# Nanobody variants against an Enterobacterales antitermination protein

The target is an antitermination protein from Enterobacterales: MSRHVKDLLEAWGNWSMTRIGTEYKGMSTIAPIKFDDDRLWLSDEEGEIVDKAVAGLKKYDIDGYNIICLHYQHHISCRMIAKNWRKRPDYITAYMGRAESYIAGTVHTLLKATN

The starting nanobody, numbered sequentially and not by an antibody scheme: QVQLVETGGGLVQPGGSLRLSCTASGFTISNAYMRWVRQAPGKGLEWLSGILPGGDDTTYADSVKGRFTISRDNAKNTLYLQMNSLQPDDTAVYFCAALKLELDPRGGWVPGRQYWGQGTQVTVSS

Here is the predicted structure of the unmutated complex.
């Protein structure tokens, strides 16, 4: 996994939504993992690693977790999160940057542990 | 009981247009983050567009930006997706989805319950 963390989290957002939709609709397990270089998609193996890192963020920093989910999973801009949270946009952007760094470091650590 | 019902799907030739509708009951769509999502054959769900509660702030996936337009009519409690310049790759089941944005004790949005429609088939074929 050599992608920039922002691209990784965008793909994770799509991956996590696929799993939720499958269960809700009673459809068979969707295995929509493309083998091409589609930055919007993760394999289940990759998705589970990122998802574990995001879950770790939840335990460490709930606000960072919610910002990551709102932005990457639900496609809400940092500007709109900031407006709702009554913060300046750069407060949310900076907070998200720290959350992203946590996730990047955690993914790196998880990949080393599996090797 | 919350229900979302999509209509307007069908068969269209490449380059054609369709307008999808999603009528909600059991909640007011202006109070939710309303979204369109699709599932192509053999693929997972792809988020396409969203419209935030309270206003007309919209967002689009790069794959549909410029071709698709999300809108809503609050008086009819109905969400729309105008789809132009359709291509075979747009063939999918299209779902309407609602996300209730809750407030945590500090007053910020957090994701709440999601609701999904049954989907409507769009087929783009010559």
């Amino acid at each position: 996994m050599s992608r920039h963390v922002k691209d990784l989290l965008e793909a994770w957002g799509n991956w996590s939504m696929t799993r939720i939709g499958t269960e809700y609709k009673g459809m068979s397990t969707i295995a929509p993992i493309k083998f091409d270089d589609d930055r919007l998609w993760l394999s289940d193996e990759e998705g589970e690693i990122v998802d574990k890192a995001v879950a770790g963020l939840k335990k460490y920093d709930i606000d960072g977790y919610n910002i990551i989910c709102l932005h990457y999973q639900h496609h809400i801009s940092c500007r709109m999160i900031a407006k709702n949270w009554r913060k300046r946009p750069d407060y949310i952007t900076a907070y998200m940057g720290r959350a992203e760094s946590y996730i990047a470091g955690t993914v790196h650590t998880l990949l080393k542990a599996t090797n | 009981q919350v229900q979302l019902v999509e209509t307007g799907g069908g068969l269209v030739q490449p380059g054609g247009s369709l307008r999808l509708s999603c009528t909600a009951s059991g909640f007011t769509i202006s109070n939710a983050y309303m979204r369109w999502v699709r599932q192509a054959p053999g693929k997972g769900l792809e988020w396409l567009s969203g419209i935030l509660p309270g206003g007309d702030d919209t967002t689009y996936a790069d794959s549909v930006k410029g071709r698709f337009t999300i809108s809503r009519d609050n008086a009819k409690n109905t969400l729309y997706l105008q789809m132009n310049s359709l291509q075979p790759d747009d063939t999918a089941v299209y779902f309407c989805a609602a996300l209730k944005l809750e407030l945590d004790p500090r007053g910020g949005w957090v994701p709440g319950r999601q609701y999904w429609g049954q989907g409507t088939q769009v087929t783009v074929s010559s």

The structures and binding effects described here may be plausible, but all are computed, not measured.

## Round 1: R35Y

Problem: The binder's Arg35, in CDR1, hydrogen-bonds to target His74. Comment on whether R35Y favours or disfavours predicted binding.

Solution: It is predicted to do neither, so the starting design remains the parent sequence. Tyr35 only grazes His74, which suggests that the hydrogen bond is dispensable.

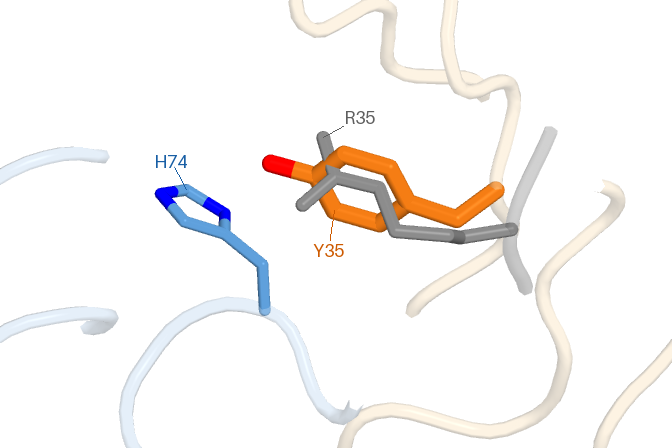
R35Y beside target His74, with the old side chain in gray, the new one in orange and target residues in blue. Throughout, dashed lines are the polar contacts of just the one model drawn; the description keeps to bonds found in a majority of the models.

## Round 2: V110Y

Problem: Val110, in the binder's CDR3, rests against target Asn66. Does V110Y leave the predicted affinity intact?

Solution: Yes, predicted affinity is about the same, and the mutation is not kept. Tyr110 still meets Asn66, and binder Leu45 gains contact with target Met27. The larger ring seems to fit without adding much.

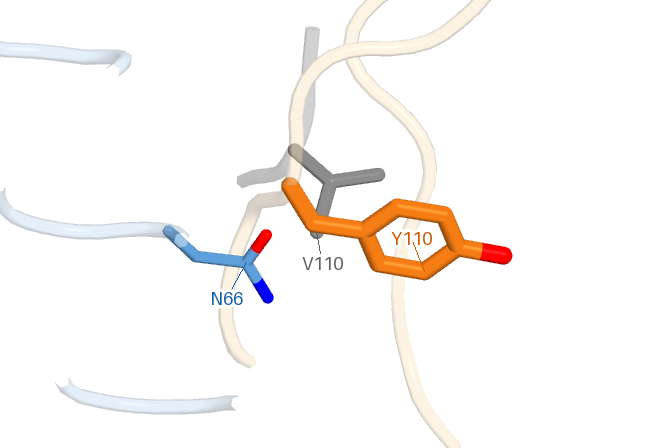
V110Y next to target Asn66.

## Round 3: L52V+D104T

Problem: Binder Leu52, in CDR2, lies against target Ile76 and Met80, while Asp104, in CDR3, sits near the like-charged target Asp63. Would the binder be expected to bind better or worse after L52V+D104T?

Solution: Neither; predicted binding is similar, and the parent sequence stays. Val52 reaches only Met80, and Thr104 has no stable contact. Binder Asp56 gains a salt bridge to target Lys83, but binder Tyr33 and Leu101 lose target His74 and Ile76, respectively. Better electrostatics may offset poorer packing.

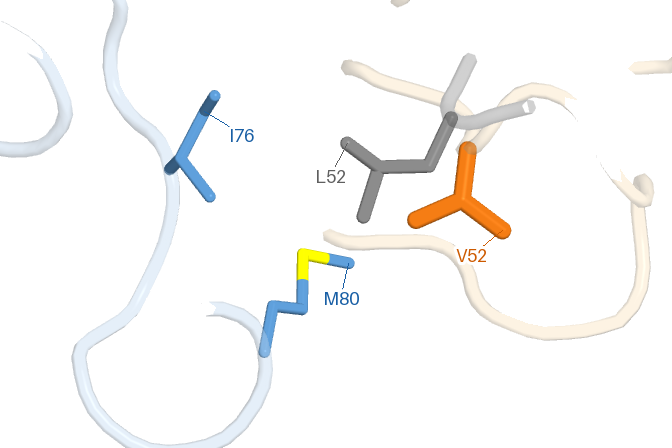
L52V with target Ile76 and Met80.

## Round 4: R106K+W109V

Problem: In the binder's CDR3, Arg106 forms a salt bridge with target Asp63. Binder Trp109 leans on target Asn84 and makes backbone hydrogen bonds to Asn84 and Trp85. Might you tell me whether R106K+W109V makes this a weaker binder in the predictions?

Solution: Yes, it is predicted to be far weaker, and the pair is dropped. The variant cannot be placed reliably on the target, so its contacts offer no explanation. Lysine keeps the charge whereas valine gives up a large aromatic surface, which casts suspicion on W109V without isolating it.

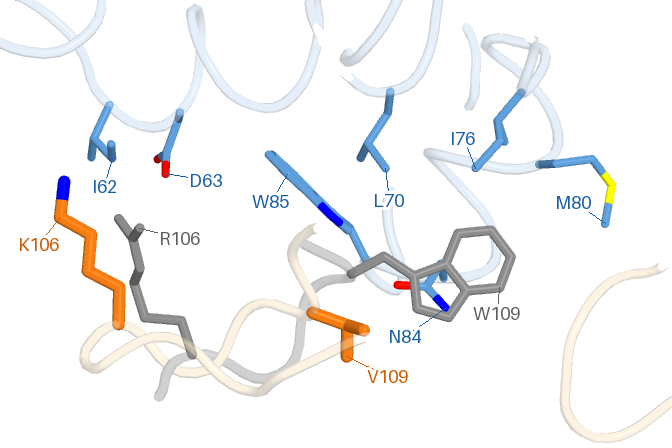
R106K+W109V among target residues including Asp63, Leu70, Met80, Asn84 and Trp85.

## Round 5: P111F

Problem: The binder's Pro111, in CDR3, nestles against target Leu70 and His74. Evaluate the effect of P111F on predicted affinity.

Solution: Predicted affinity decreases, so proline stays. Phe111 contacts target Tyr65 and Cys69 instead. Binder Leu45 gains target Met27, but binder Leu101 loses target Ile76, and binder Trp109 loses its backbone hydrogen bond to target Asn84. The compact, rigid proline probably helps shape the loop for its neighbours.

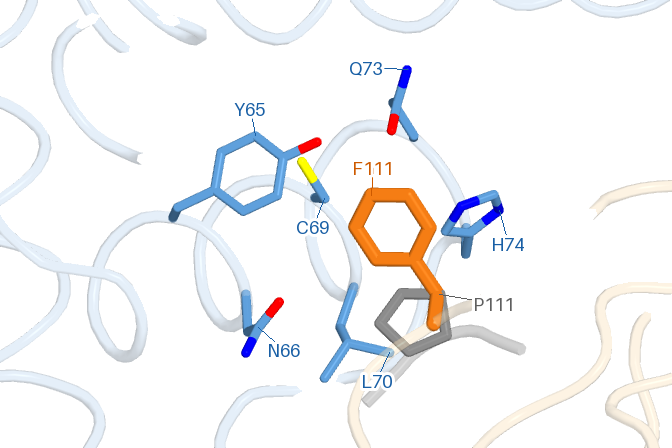
P111F with target residues including Tyr65, Cys69, Leu70 and His74.

## Round 6: T59H+L101M

Problem: Binder Thr59, in CDR2, brushes target His75, and Leu101, in CDR3, sits against target Ile76. Comment on whether T59H+L101M favours or disfavours modelled binding.

Solution: As modelled, it does neither, and the parent sequence is unchanged. His59 stays at the fringe of His75, while Met101 trades Ile76 for a faint touch on target Leu70. Neither original contact appears decisive.

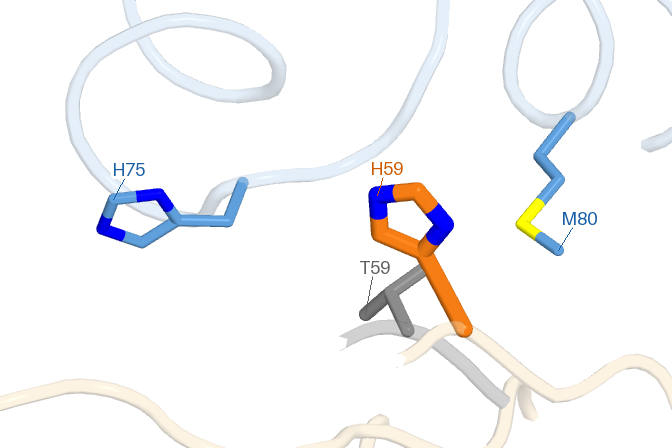
T59H near target His75 and Met80.

## Round 7: L101W+R106H

Problem: Binder Leu101 contacts target Ile76, and binder Arg106 pairs with target Asp63. Does L101W+R106H leave the computed affinity intact?

Solution: No, computed affinity drops, and neither mutation is kept. Trp101 covers both Leu70 and Ile76 of the target, but His106 has no lasting partner. The lost salt bridge, the added bulk or their combination could be responsible.

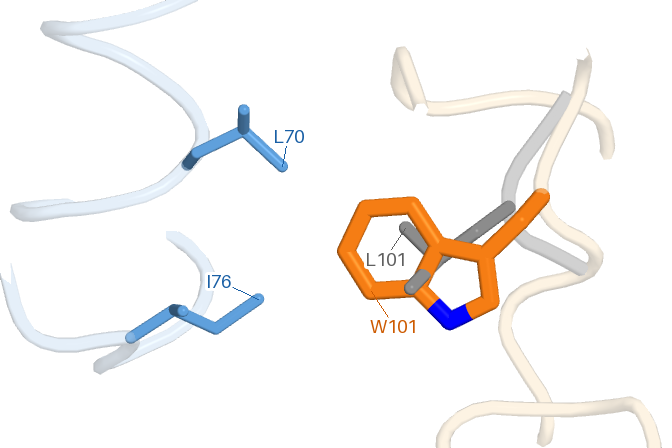
L101W with target Leu70 and Ile76.

## Round 8: Y33N+W109Y

Problem: The binder's Tyr33, in CDR1, lies on target His74 and Ile76 and hydrogen-bonds to the His74 backbone. Binder Trp109 engages target Asn84 and Trp85. Would predicted binding be better or worse after Y33N+W109Y?

Solution: Worse, by the prediction, so the parent sequence stands. Asn33 hardly reaches Ile76, and binder Leu52 loses that residue. Tyr109 rests on Asn84 and Trp85 but keeps a backbone hydrogen bond only to Trp85. Shrinking both aromatic side chains may loosen the fit, though their shares cannot be separated here.

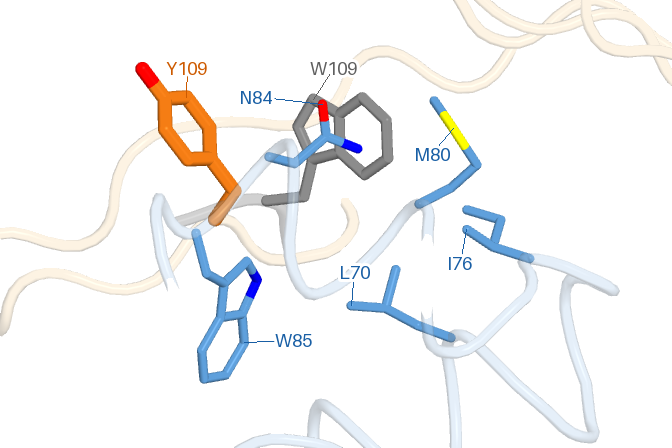
W109Y with target Leu70, Ile76, Met80, Asn84 and Trp85.

## Round 9: Q114N

Problem: Gln114, in the binder's CDR3, lightly touches target Ile20 and His74. I was wondering whether Q114N is expected to make this a weaker binder.

Solution: Not weaker, just equivalent in the prediction, and glutamine stays. Asn114 settles against Ile20, but shortening this amide side chain seems to matter little.

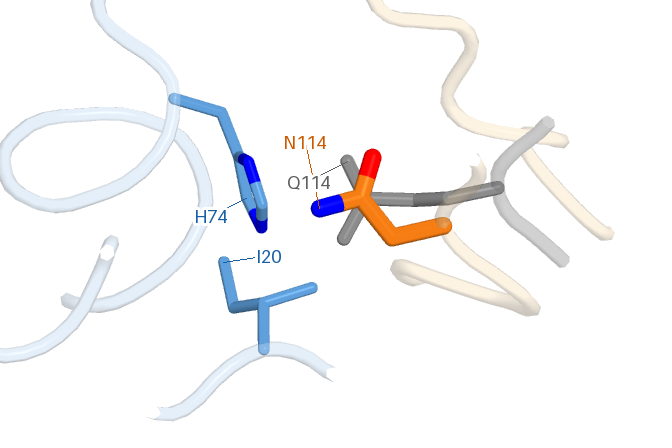
Q114N near target Ile20 and His74.

## Round 10: Y33S+R106H

Problem: Binder Tyr33 engages target His74 and Ile76, and binder Arg106 bridges to target Asp63. Evaluate the effect of Y33S+R106H on modelled affinity.

Solution: There is no discernible effect on modelled affinity, and the parent sequence is retained. Neither new residue holds a steady contact, and binder Leu101 and Pro111 lose Ile76 and His74, respectively. The contacts do not explain why so many losses cost so little. The result does caution against blaming rounds 7 and 8 simply on the removal of Arg106 or Tyr33.

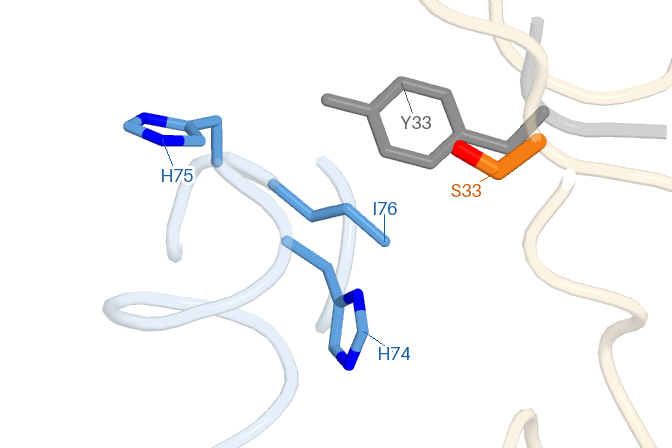
Y33S with target His74, His75 and Ile76.

## Round 11: G55T+G107H

Problem: Binder Gly55, in CDR2, has no regular contact with the target, and Gly107, in CDR3, skims target Asn84. Comment on whether G55T+G107H favours or disfavours predicted binding.

Solution: It favours predicted binding, and this variant becomes the parent sequence. His107 hydrogen-bonds to target Asp63 and lies against both Asp63 and Trp85. Thr55 just reaches target Lys83, and binder Leu45 gains target Met27. A polar ring can offer packing and bonding that glycine cannot, which may explain the gain, although neither mutation is tested alone.

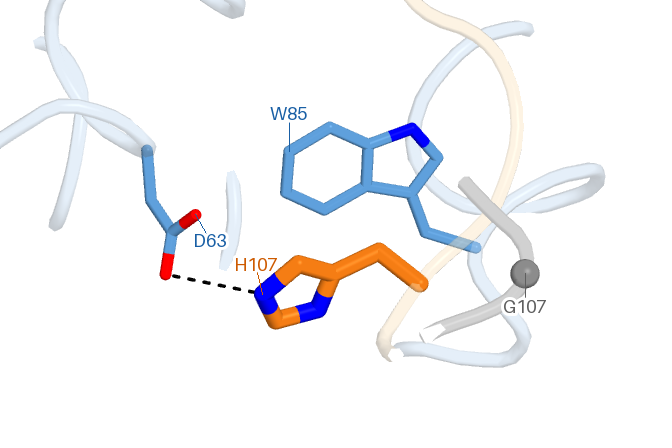
G107H with target Asp63 and Trp85.

## Round 12: W109Y

Problem: In the new parent sequence, binder Trp109 presses against target Leu70, Met80 and Asn84, with backbone hydrogen bonds to Asn84 and Trp85. Does W109Y alone leave predicted affinity intact?

Solution: No, predicted affinity falls, and tryptophan stays. Tyr109 keeps both backbone bonds and the Asn84 contact but loses Leu70 and Met80, while binder Leu101 loses target Ile76. The smaller, more polar ring apparently cannot cover the same hydrophobic patch.

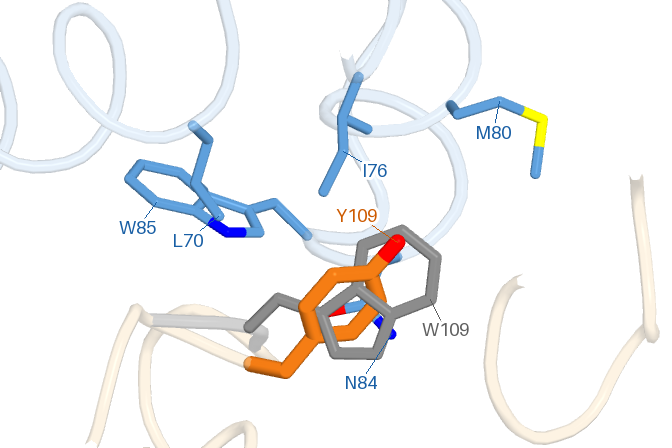
W109Y amid target Leu70, Ile76, Met80, Asn84 and Trp85.

## Round 13: W109Q

Problem: Binder Trp109 again starts against target Leu70, Met80 and Asn84. Would the binder be expected to bind better or worse after W109Q?

Solution: Worse, as computed, and the mutation is set aside. Gln109 touches and hydrogen-bonds to Asn84 and keeps a backbone bond to target Trp85. It misses Leu70 and Met80, and binder Leu101 again loses target Ile76. Polar bonds seem a poor substitute for nonpolar packing here.

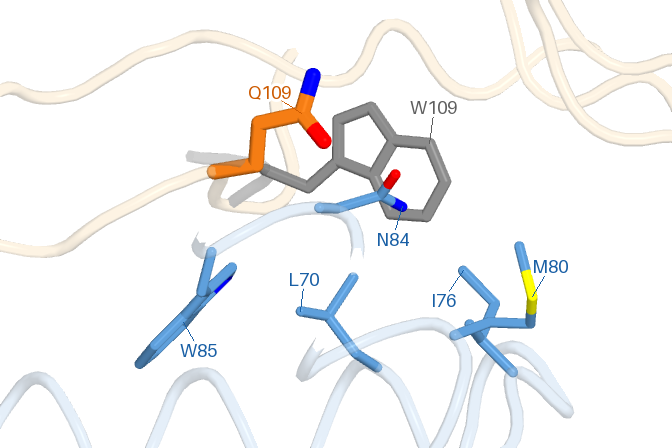
W109Q with target Leu70, Ile76, Met80, Asn84 and Trp85.

## Round 14: G108H

Problem: Gly108, in the binder's CDR3, makes only glancing contact with target Asn84 and Trp85. Could you tell me whether G108H is predicted to make this a weaker binder?

Solution: Not weaker; it is predicted to be stronger, in fact, and G108H joins the parent sequence. His108 lies against Trp85. Binder His107 gives up target Asp63 and Trp85 for a backbone hydrogen bond to Asn84, binder Trp109 gains target Ile81, and binder Asp57 forms a salt bridge with target Lys83. The benefit probably combines ring-to-ring contact with a resettling of the loop.

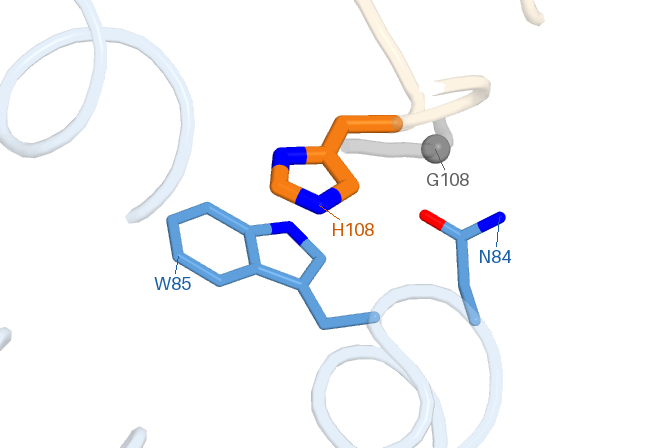
G108H beside target Asn84 and Trp85.

## Round 15: W109Y

Problem: With His108 beside it, binder Trp109 contacts target Leu70, Met80, Ile81 and Asn84 and has a backbone hydrogen bond to Asn84. Evaluate the effect of W109Y on computed affinity in this setting.

Solution: Computed affinity decreases, and the parent sequence holds. Tyr109 touches Asn84 and makes a backbone bond to target Trp85, but leaves Leu70, Met80 and Ile81. Binder Leu101 loses target Ile76, and binder His107 loses its bond to Asn84. The reach of the indole ring still appears to matter.

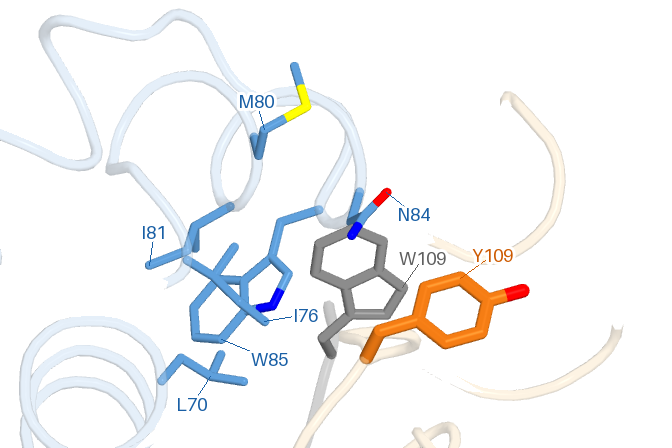
W109Y with target Leu70, Ile76, Met80, Ile81, Asn84 and Trp85.

## Round 16: H108Y+W109P

Problem: Binder His108 rests on target Trp85, and binder Trp109 on target Leu70, Met80, Ile81 and Asn84. Comment on whether H108Y+W109P favours or disfavours predicted binding.

Solution: It strongly disfavours predicted binding and is not kept. Tyr108 meets target Trp85 and Lys87, hydrogen-bonding to the latter. Pro109 has only contact with Asn84 and a backbone bond to Trp85. Binder Leu101 loses target Ile76, and binder His107 its bond to Asn84. Lost hydrophobic packing and proline's constraint on the backbone are plausible causes, though H108Y may contribute.

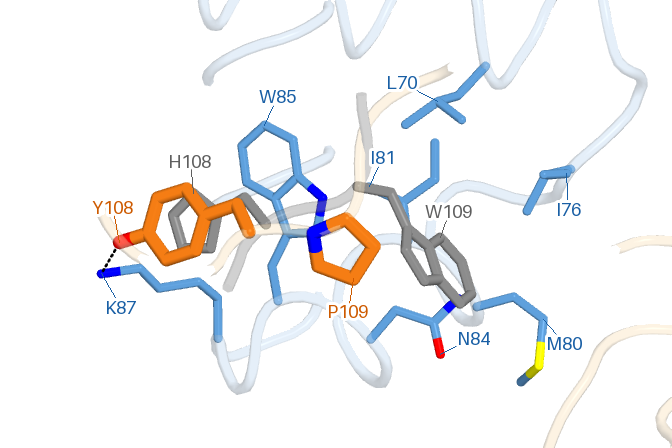
H108Y+W109P among target residues including Leu70, Met80, Ile81, Asn84, Trp85 and Lys87.

## G55T+G107H+G108H and what the target wants

The best variant carries G55T+G107H+G108H and ranks far above the start in predicted binding: QVQLVETGGGLVQPGGSLRLSCTASGFTISNAYMRWVRQAPGKGLEWLSGILPGTDDTTYADSVKGRFTISRDNAKNTLYLQMNSLQPDDTAVYFCAALKLELDPRHHWVPGRQYWGQGTQVTVSS

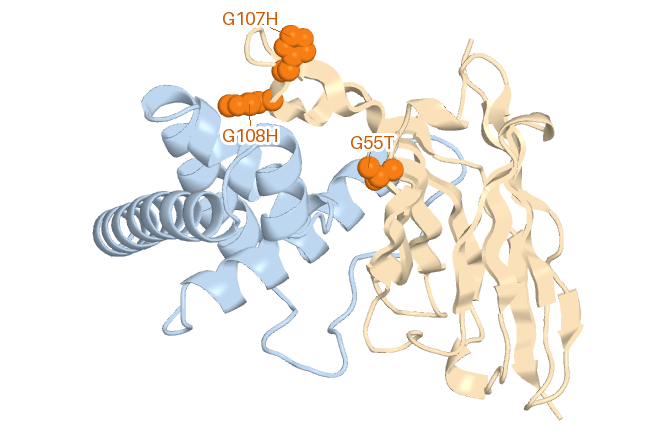
The final complex, with the target in pale blue, the binder in pale orange and the side chains of G55T+G107H+G108H as orange spheres.

The predictions favour, above all, tryptophan at binder position 109, spanning target Leu70, Met80, Ile81 and Asn84. They also favour histidine over glycine at 108, against target Trp85, along with His107 paired with Thr55, and a compact proline at 111, against target Asn66, Leu70 and His74.

In the confidently modelled final interface, binder Tyr33, Arg35, Trp47, Leu52, Leu99 and Leu101 surround target His74 to Ile76. Framework residues Leu45, Phe95 and Trp116 cover the region of target Met17 and Met27, while binder Asp57 and Arg106 pair with target Lys83 and Asp63. Some changes at binder positions 33, 35, 52, 59, 101, 104, 106, 110 and 114 are tolerated, but without predicted gain.

The predictions argue against a smaller or more polar residue at 109, phenylalanine at 111, and the combination L101W+R106H. They favour adding ring side chains next to Trp109 while preserving its hydrophobic contacts.